Biochemist: Which surface of this bacterial SmpA/OmlA domain lipoprotein does the antibody Fv cover?

The target is MKRLLMALPLVFIVGCSGFATKTEGTKIKKESVLQIEPGTTTRQMIIDEFGEPSSVKTENGTEKMTYIFKEKKTPSYLGGLVENETRSKEETKTLEVTISDDVVRTFRFKSAEE

The starting Fv, numbered sequentially along each chain, is VH: QVQLVQSGAEVKKPGSSVKVSCKASGGTFSEYIIHWVRQAPGQGLEWMGGILLIFDKTDYNQRFKGRVTITADESTSTAYMELSSLRSEDTAVYYCARSHDEFSGSGILAYWGQGTLVTVSS VL: DIVMTQTPLSLSVTPGQPASISCRSSQSRVNKYLYLFIHWYLQKPGQSPQLLIYFTSTRASGVPDRFSGSGSGTDFTLKISRVEAEDVGVYYCMQSLRLPPTFGQGTKLEIK

Predicted starting complex, target first:
């Protein structure tokens, strides 16, 4: 005569759990990328908007500035007491800006999830 | 192996609309610009507009103001160009083209579709 | 709009001889960055255009080294060191610096 277990409260408590979020790099705003104008936007304007690049590669007077932003979300439960690393997801956003003669020649934006 | 495959030729009456499709393969569709360029019989090339789907951004040649609508569907990797209020001078081959792999924002038309003939006649 | 003017509009060349096509911008003030946004296309008879040269002087993948591009300021040139039969078609320059991108009128190259 032992039917006191209530599964509903445990499901509700777990349903309030969220994600442990870890970030690397500076967030890349899509609105800021849309304002890049090849042939007009200068190298300094890119630095002013996005900060120092994650990497810079220079060949033959052409400079490729790469900005990488990573965000890892790990499911967590019971107010963060339990984390499921095998279910974690990482999203990588990359902005590549090619500079020639102190002006943006082109840019490329990529987004990937692992 | 970038390929752009366009819909077939169409014959249209003045005042109607046409919608041309362009299915792109090779690479991540939303990260590249799909451009539309037309060529009237025996004439040169005219840029009509382009779409960059990852930002939901479209640009149009003001020469076509209000008559051209460019859209895209990432799930099918297909871009569309619709030209409304057709006139006889809109008789042309309509091309889609994709931006360069590395220099997508530079306006380079690196890969071209086979073209779609649109004939506007009464 | 920026007008791109090509000369000549038609060119008839003996096989093995050189060819040269000029493209000039209507822009009255020289934009020092225009050379980063000049591209060349070839449209062979019955075919779609194909990219030939981009950024004034960079050959696209698979383009033979007999094709070269140069220029600065408002004046740009496409050269073919030795014309071959497969080079027949219409050549277009294009600027992509200012919206809308614009093409030259085209230069038709024929073999004598």
């Amino acid at each position: 005569m032992k039917r006191l277990l209530m599964a509903l409260p445990l499901v509700f408590i777990v349903g309030c759990s969220g994600f442990a979020t870890k970030t690397e790099g500076t967030k890349i705003k899509k609105e800021s990328v849309l304002q890049i104008e090849p042939g007009t936007t200068t190298r300094q304007m890119i630095i002013d908007e996005f900060g120092e690049p994650s990497s810079v590669k220079t060949e033959n007077g052409t400079e490729k500035m790469t900005y990488i932003f990573k965000e890892k979300k790990t499911p967590s439960y019971l107010g963060g007491l339990v984390e499921n690393e095998t279910r974690s997801k990482e999203e990588t956003k990359t902005l590549e800006v090619t500079i020639s003669d102190d002006v943006v020649r082109t840019f490329r934006f990529k987004s990937a999830e692992e | 192996q970038v390929q752009l495959v366009q819909s077939g030729a169409e014959v249209k009456k003045p005042g109607s609309s046409v919608k041309v499709s362009c299915k792109a393969s090779g690479g991540t569709f939303s990260e590249y610009i799909i451009h539309w360029v037309r060529q009237a019989p025996g004439q040169g090339l005219e840029w009509m507009g382009g779409i960059l789907l990852i930002f939901d951004k479209t640009d149009y040649n003001q020469r076509f103001k209000g008559r051209v609508t460019i859209t895209a569907d990432e799930s099918t990797s297909t871009a569309y160009m619709e030209l409304s209020s057709l006139r006889s001078e809109d008789t042309a081959v309509y091309y889609c083209a994709r931006s360069h792999d590395e220099f997508s924002g530079s306006g380079i038309l690196a890969y071209w579709g086979q073209g779609t003939l649109v004939t506007v006649s009464s | 709009d920026i007008v791109m003017t090509q000369t000549p509009l038609s060119l008839s060349v003996t096989p093995g001889q050189p060819a040269s096509i000029s493209c000039r911008s209507s822009q009255s003030r020289v934009n020092k960055y225009l050379y980063l946004f000049i591209h060349w296309y070839l449209q062979k008879p019955g075919q779609s255009p194909q990219l030939l040269i981009y950024f004034t002087s960079t050959r696209a993948s698979g383009v033979p080294d007999r094709f070269s591009g140069s220029g600065s300021g408002t004046d740009f040139t496409l050269k073919i060191s030795r014309v071959e039969a497969e080079d027949v078609g219409v050549y277009y320059c294009m600027q992509s610096l200012r919206l809308p991108p614009t093409f030259g009128q085209g230069t038709k190259l024929e073999i004598k």

Structural biologist: It covers several strands, a neighbouring helix and nearby loops. Every structure and binding outcome here is computed, with nothing measured.

Biochemist: Were the binder to carry heavy-chain E31->L, how would it fare?

Structural biologist: Likely worse than the start, our incumbent until something beats it. E31 forms a salt bridge with target R108 and rests against K110. Leucine has no reliable placement, but losing the charge is a plausible cause.

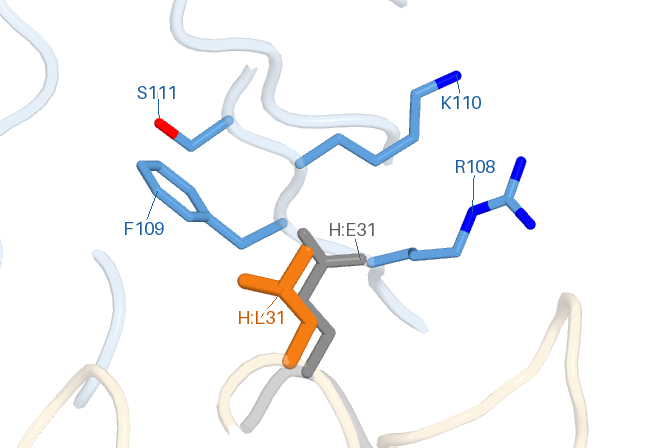
Heavy-chain E31->L beside target R108 and K110, with the old side chain gray, the new orange and target residues blue. Here and below, any dashes link polar atoms that lie close in one sampled model; the text counts only contacts that most of the models share.

Biochemist: Is heavy-chain F55->Q worth it?

Structural biologist: Probably not; binding is predicted to fall sharply. F55 lies against target K30, V33 and L34 in the helix and F109 on a strand. The new pose is uncertain, but a polar amide presumably suits this greasy patch poorly.

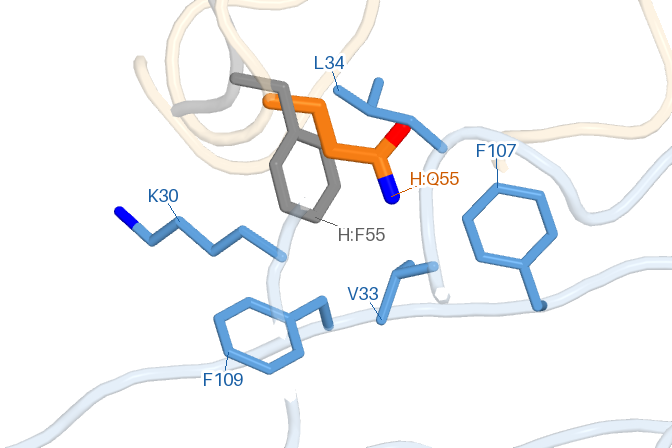
Heavy-chain F55->Q, overlaid on the incumbent's pose, near target V33, L34 and F109.

Biochemist: If the incumbent acquires heavy-chain F55->N, which way does binding move?

Structural biologist: Far downward, most likely, again without a dependable pose. Asparagine is polar and shorter still, so it probably cannot replace the ring's hydrophobic contacts.

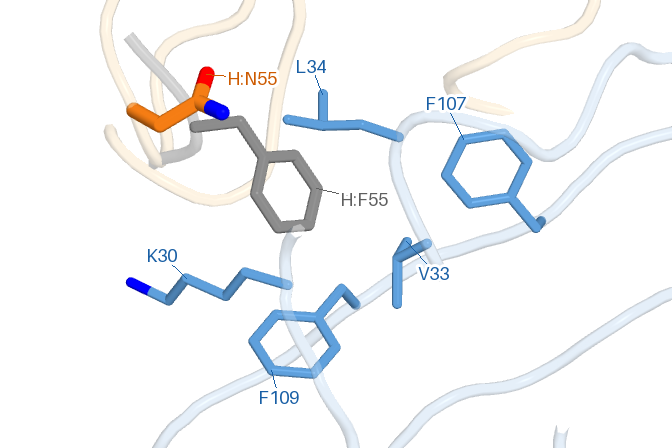
Heavy-chain F55->N, overlaid on the incumbent's pose, near target V33, L34 and F109.

Biochemist: How would heavy-chain E31->F/S106->N with light-chain L36->D fare?

Structural biologist: Likely far worse. In the incumbent, E31 pairs with target R108, S106 hydrogen-bonds to target T106 and the R105 backbone, and L36 touches target S100. The new contacts are unresolved, and no single replacement can be blamed.

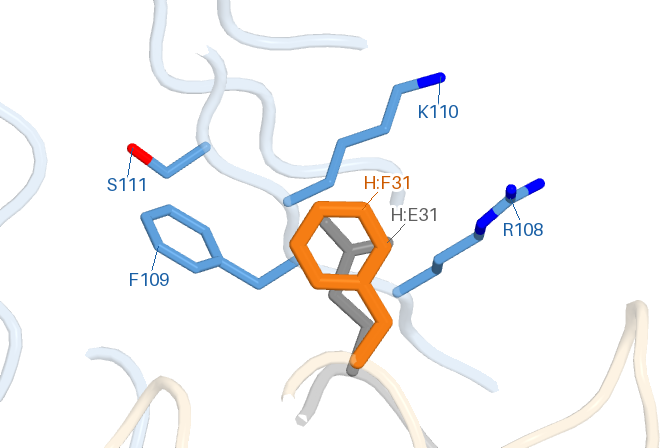
Heavy-chain E31->F beside target R108 and K110.

Biochemist: Is heavy-chain S106->E with light-chain F37->Y/L97->Y worthwhile?

Structural biologist: Probably not; a large loss is predicted. Besides S106's hydrogen bonds, this puts at risk F37's packing against target P38, G39 and R105, and L97's against G39. Every side chain grows, so crowding is possible, though no trustworthy pose shows it.

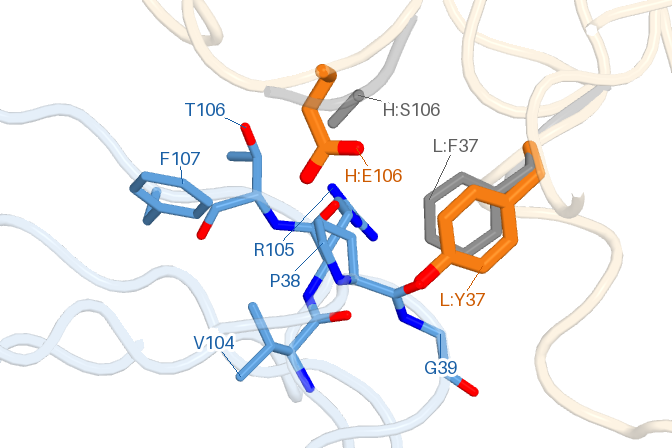
Light-chain F37->Y and heavy-chain S106->E, overlaid on the incumbent's pose, near target P38, G39, R105 and T106.

Biochemist: Where would light-chain L36->S take binding?

Structural biologist: Downward, most likely. Leucine leans on target S100. Serine's position is uncertain, but it may be too small to cover that surface.

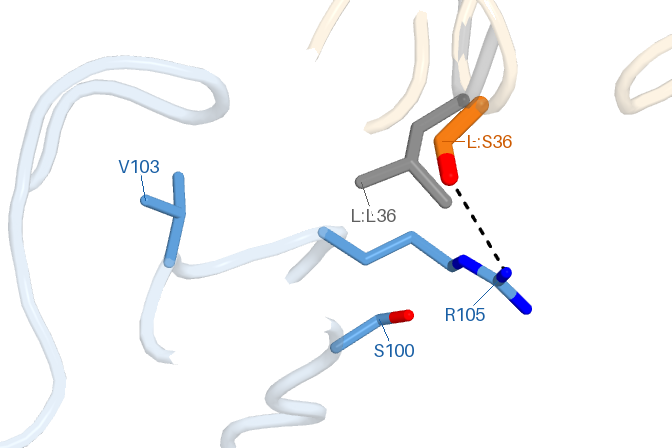
Light-chain L36->S near target S100, V103 and R105.

Biochemist: How would heavy-chain I54->Y/S104->D with light-chain F55->Q compare?

Structural biologist: Likely far worse. I54 meets target F109, S104 grazes target T106, F107 and R108, and light-chain F55 covers target R105. Disturbed packing could explain it, but the design cannot be placed confidently, nor its replacements separated.

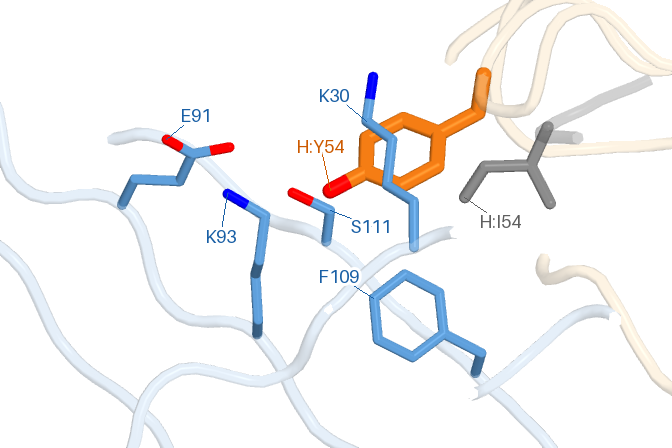
Heavy-chain I54->Y near target K30, F109 and S111.

Biochemist: Is light-chain L97->N worth making?

Structural biologist: Probably not; predicted binding drops steeply. L97 sits against target G39, which has no side chain to shield its backbone. Asparagine is similar in size, suggesting that nonpolar character matters here, although its own contacts are unknown.

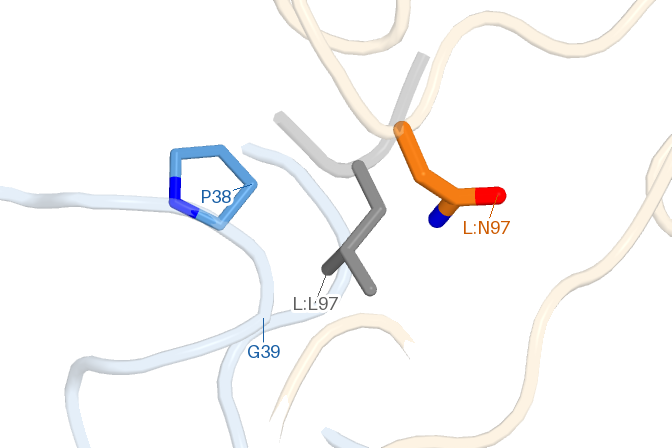
Light-chain L97->N beside target P38 and G39.

Biochemist: Suppose heavy-chain F55->I/E102->R comes with light-chain L97->H. Where does binding go?

Structural biologist: Probably nowhere, so the incumbent stays. I55 keeps target V33, L34 and F109 but loses K30. R102 gives up the salt bridge to target K64, and H97 only brushes target P38 and G39. Heavy-chain Y32 and S106 also lose hydrogen bonds. These losses do not explain the level result.

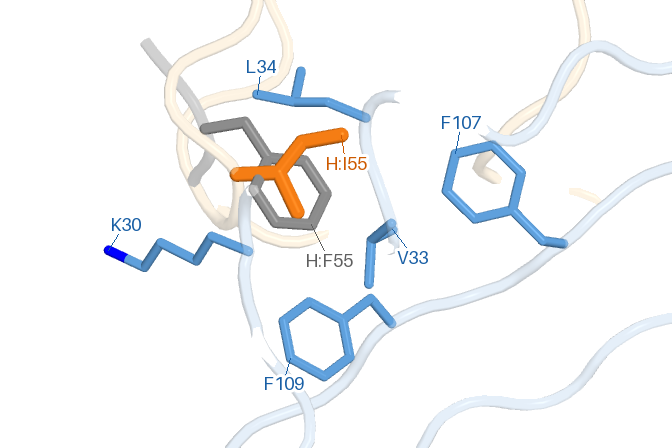
Heavy-chain F55->I among target K30, V33, L34 and F109.

Biochemist: How would a design with heavy-chain G105->N and light-chain Y33->W/F55->Q do?

Structural biologist: Likely far worse, with no settled pose. G105's backbone hydrogen-bonds to target T106, Y33 contacts target D101 and V103, and F55 covers target R105. Both designs containing light-chain F55->Q fall badly, but neither isolates it.

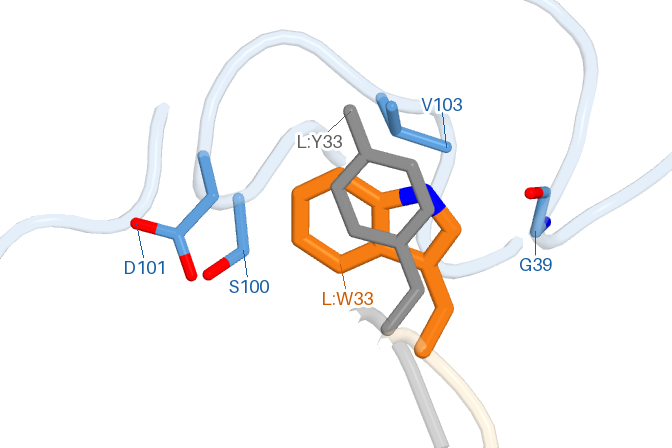
Light-chain Y33->W near target D101 and V103.

Biochemist: What about heavy-chain S104->V? Worth it?

Structural biologist: Probably, yes; a gain is predicted. Serine only skims the strand, whereas valine packs against target R108, and heavy-chain G105 gains a backbone-to-backbone hydrogen bond with target F107. Valine favors extended backbones, which may help align the loop with the strand. This design becomes the incumbent.

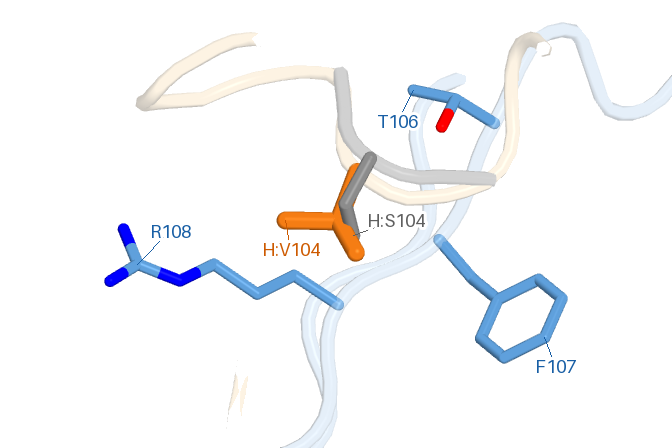
Heavy-chain S104->V beside target T106, F107 and R108.

Biochemist: If that incumbent acquires heavy-chain F55->L, which way does binding move?

Structural biologist: Strongly upward, most likely. Leucine keeps target K30, V33, L34 and F109 and adds F107, while heavy-chain I54 gains target K110. A branched hydrophobic side chain seems to fit between helix and strand better than a flat ring. L55 is carried forward with V104.

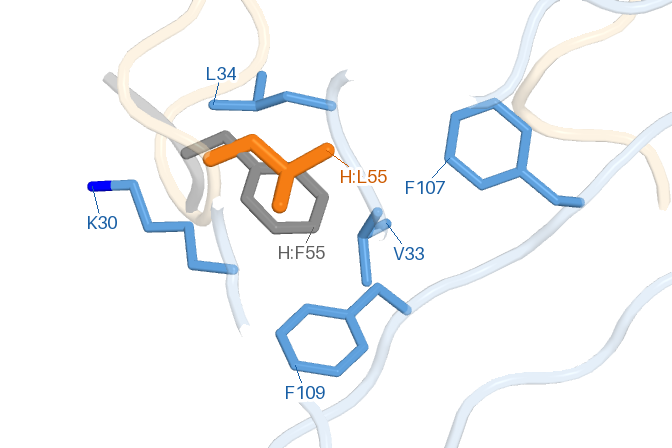
Heavy-chain F55->L among target K30, V33, L34, F107 and F109.

Biochemist: How would heavy-chain Y32->F/L55->F/F103->Y fare?

Structural biologist: Likely worse. Lacking the hydroxyl, F32 touches target R108 without Y32's hydrogen bond. Restoring F55 accompanies loss of the added contacts with target F107 and K110, while Y103 meets target T106 as F103 does. The first two replacements are the likelier causes.

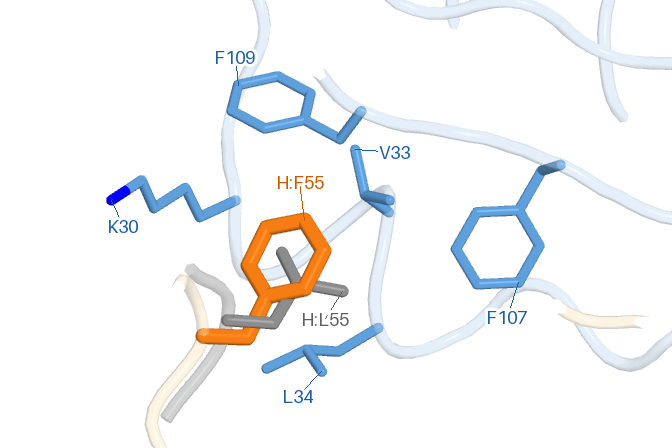
Heavy-chain L55->F among target K30, V33, L34, F107 and F109.

Biochemist: Is heavy-chain Y32->W with light-chain Y33->T/L36->D worth trying?

Structural biologist: Probably not; binding is expected to fall. W32 loses the hydrogen bond and scarcely reaches target R108. T33 trades target D101 and V103 for G39. Where L36 packs against target S100 and R105, aspartate makes a hydrogen bond and a salt bridge respectively, apparently too little compensation.

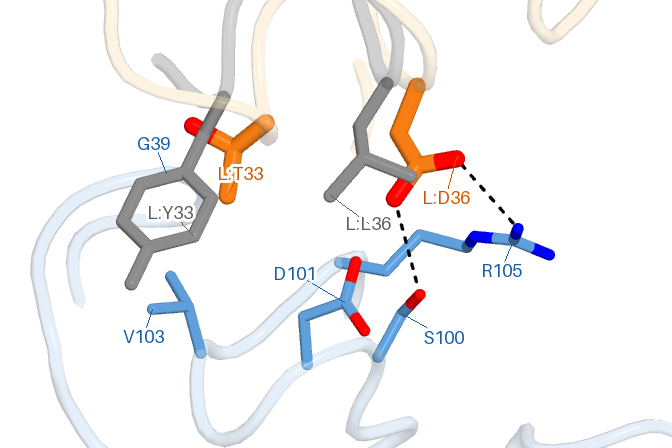
Light-chain Y33->T/L36->D near target G39, S100, D101, V103 and R105.

Biochemist: Which way would heavy-chain T58->I/F103->E with light-chain F37->G move binding?

Structural biologist: Upward, most likely, so all three are kept. E103 retains the contact with target T106 and adds a salt bridge to R105. Position 58 has no lasting contact either way. G37 gives up the ring's packing, perhaps making room, since light-chain Y33 and L97 gain target G39 and P38 respectively, and light-chain Y35 hydrogen-bonds to target D101. Meanwhile heavy-chain L55, E102 and S106 lose their respective links to target F107, K64 and the R105 backbone. No replacement earns the credit alone.

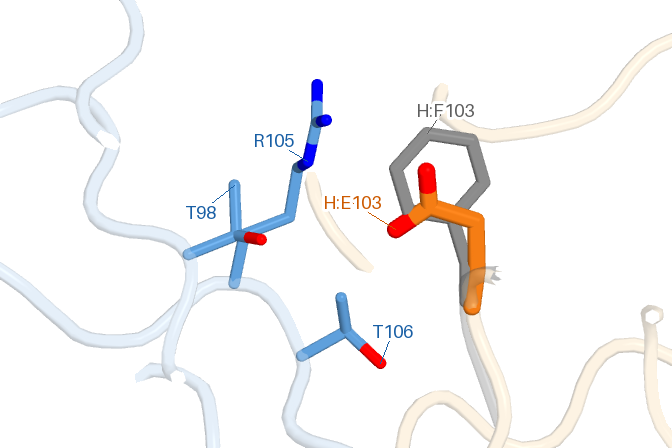
Heavy-chain F103->E near target T98, R105 and T106.

Biochemist: Which design is best overall?

Structural biologist: The one carrying heavy-chain F55->L/T58->I/F103->E/S104->V and light-chain F37->G. Its interface is confidently modelled, and it is predicted to bind far better than the start.

Its sequence is VH: QVQLVQSGAEVKKPGSSVKVSCKASGGTFSEYIIHWVRQAPGQGLEWMGGILLILDKIDYNQRFKGRVTITADESTSTAYMELSSLRSEDTAVYYCARSHDEEVGSGILAYWGQGTLVTVSS VL: DIVMTQTPLSLSVTPGQPASISCRSSQSRVNKYLYLGIHWYLQKPGQSPQLLIYFTSTRASGVPDRFSGSGSGTDFTLKISRVEAEDVGVYYCMQSLRLPPTFGQGTKLEIK

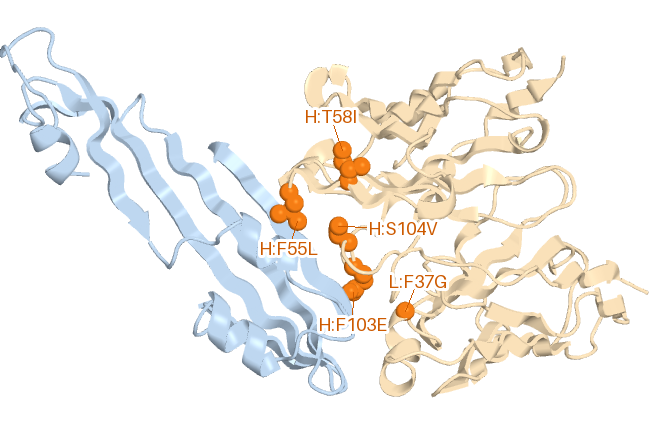
The final complex, with the target pale blue, the binder pale orange and side chains differing from the start as orange spheres.

Biochemist: What does this target want from a binder?

Structural biologist: The predictions favor leucine at heavy-chain 55, against target V33, L34 and F109, and valine at heavy-chain 104, against target R108 with backbone hydrogen bonds alongside. They prefer glutamate to leucine at heavy-chain 31, although in the final design heavy-chain E102 supplies the salt bridge to R108. Leucine suits light-chain 36, by target R105, and light-chain 97, by target P38 and G39.

With support only from combined replacements, they also favor heavy-chain E103 and light-chain F55 facing target R105, and tyrosines at heavy-chain 32 and light-chain 33. They argue most clearly against polar amides at heavy-chain 55, asparagine at light-chain 97 and serine at light-chain 36, where nonpolar packing appears to matter.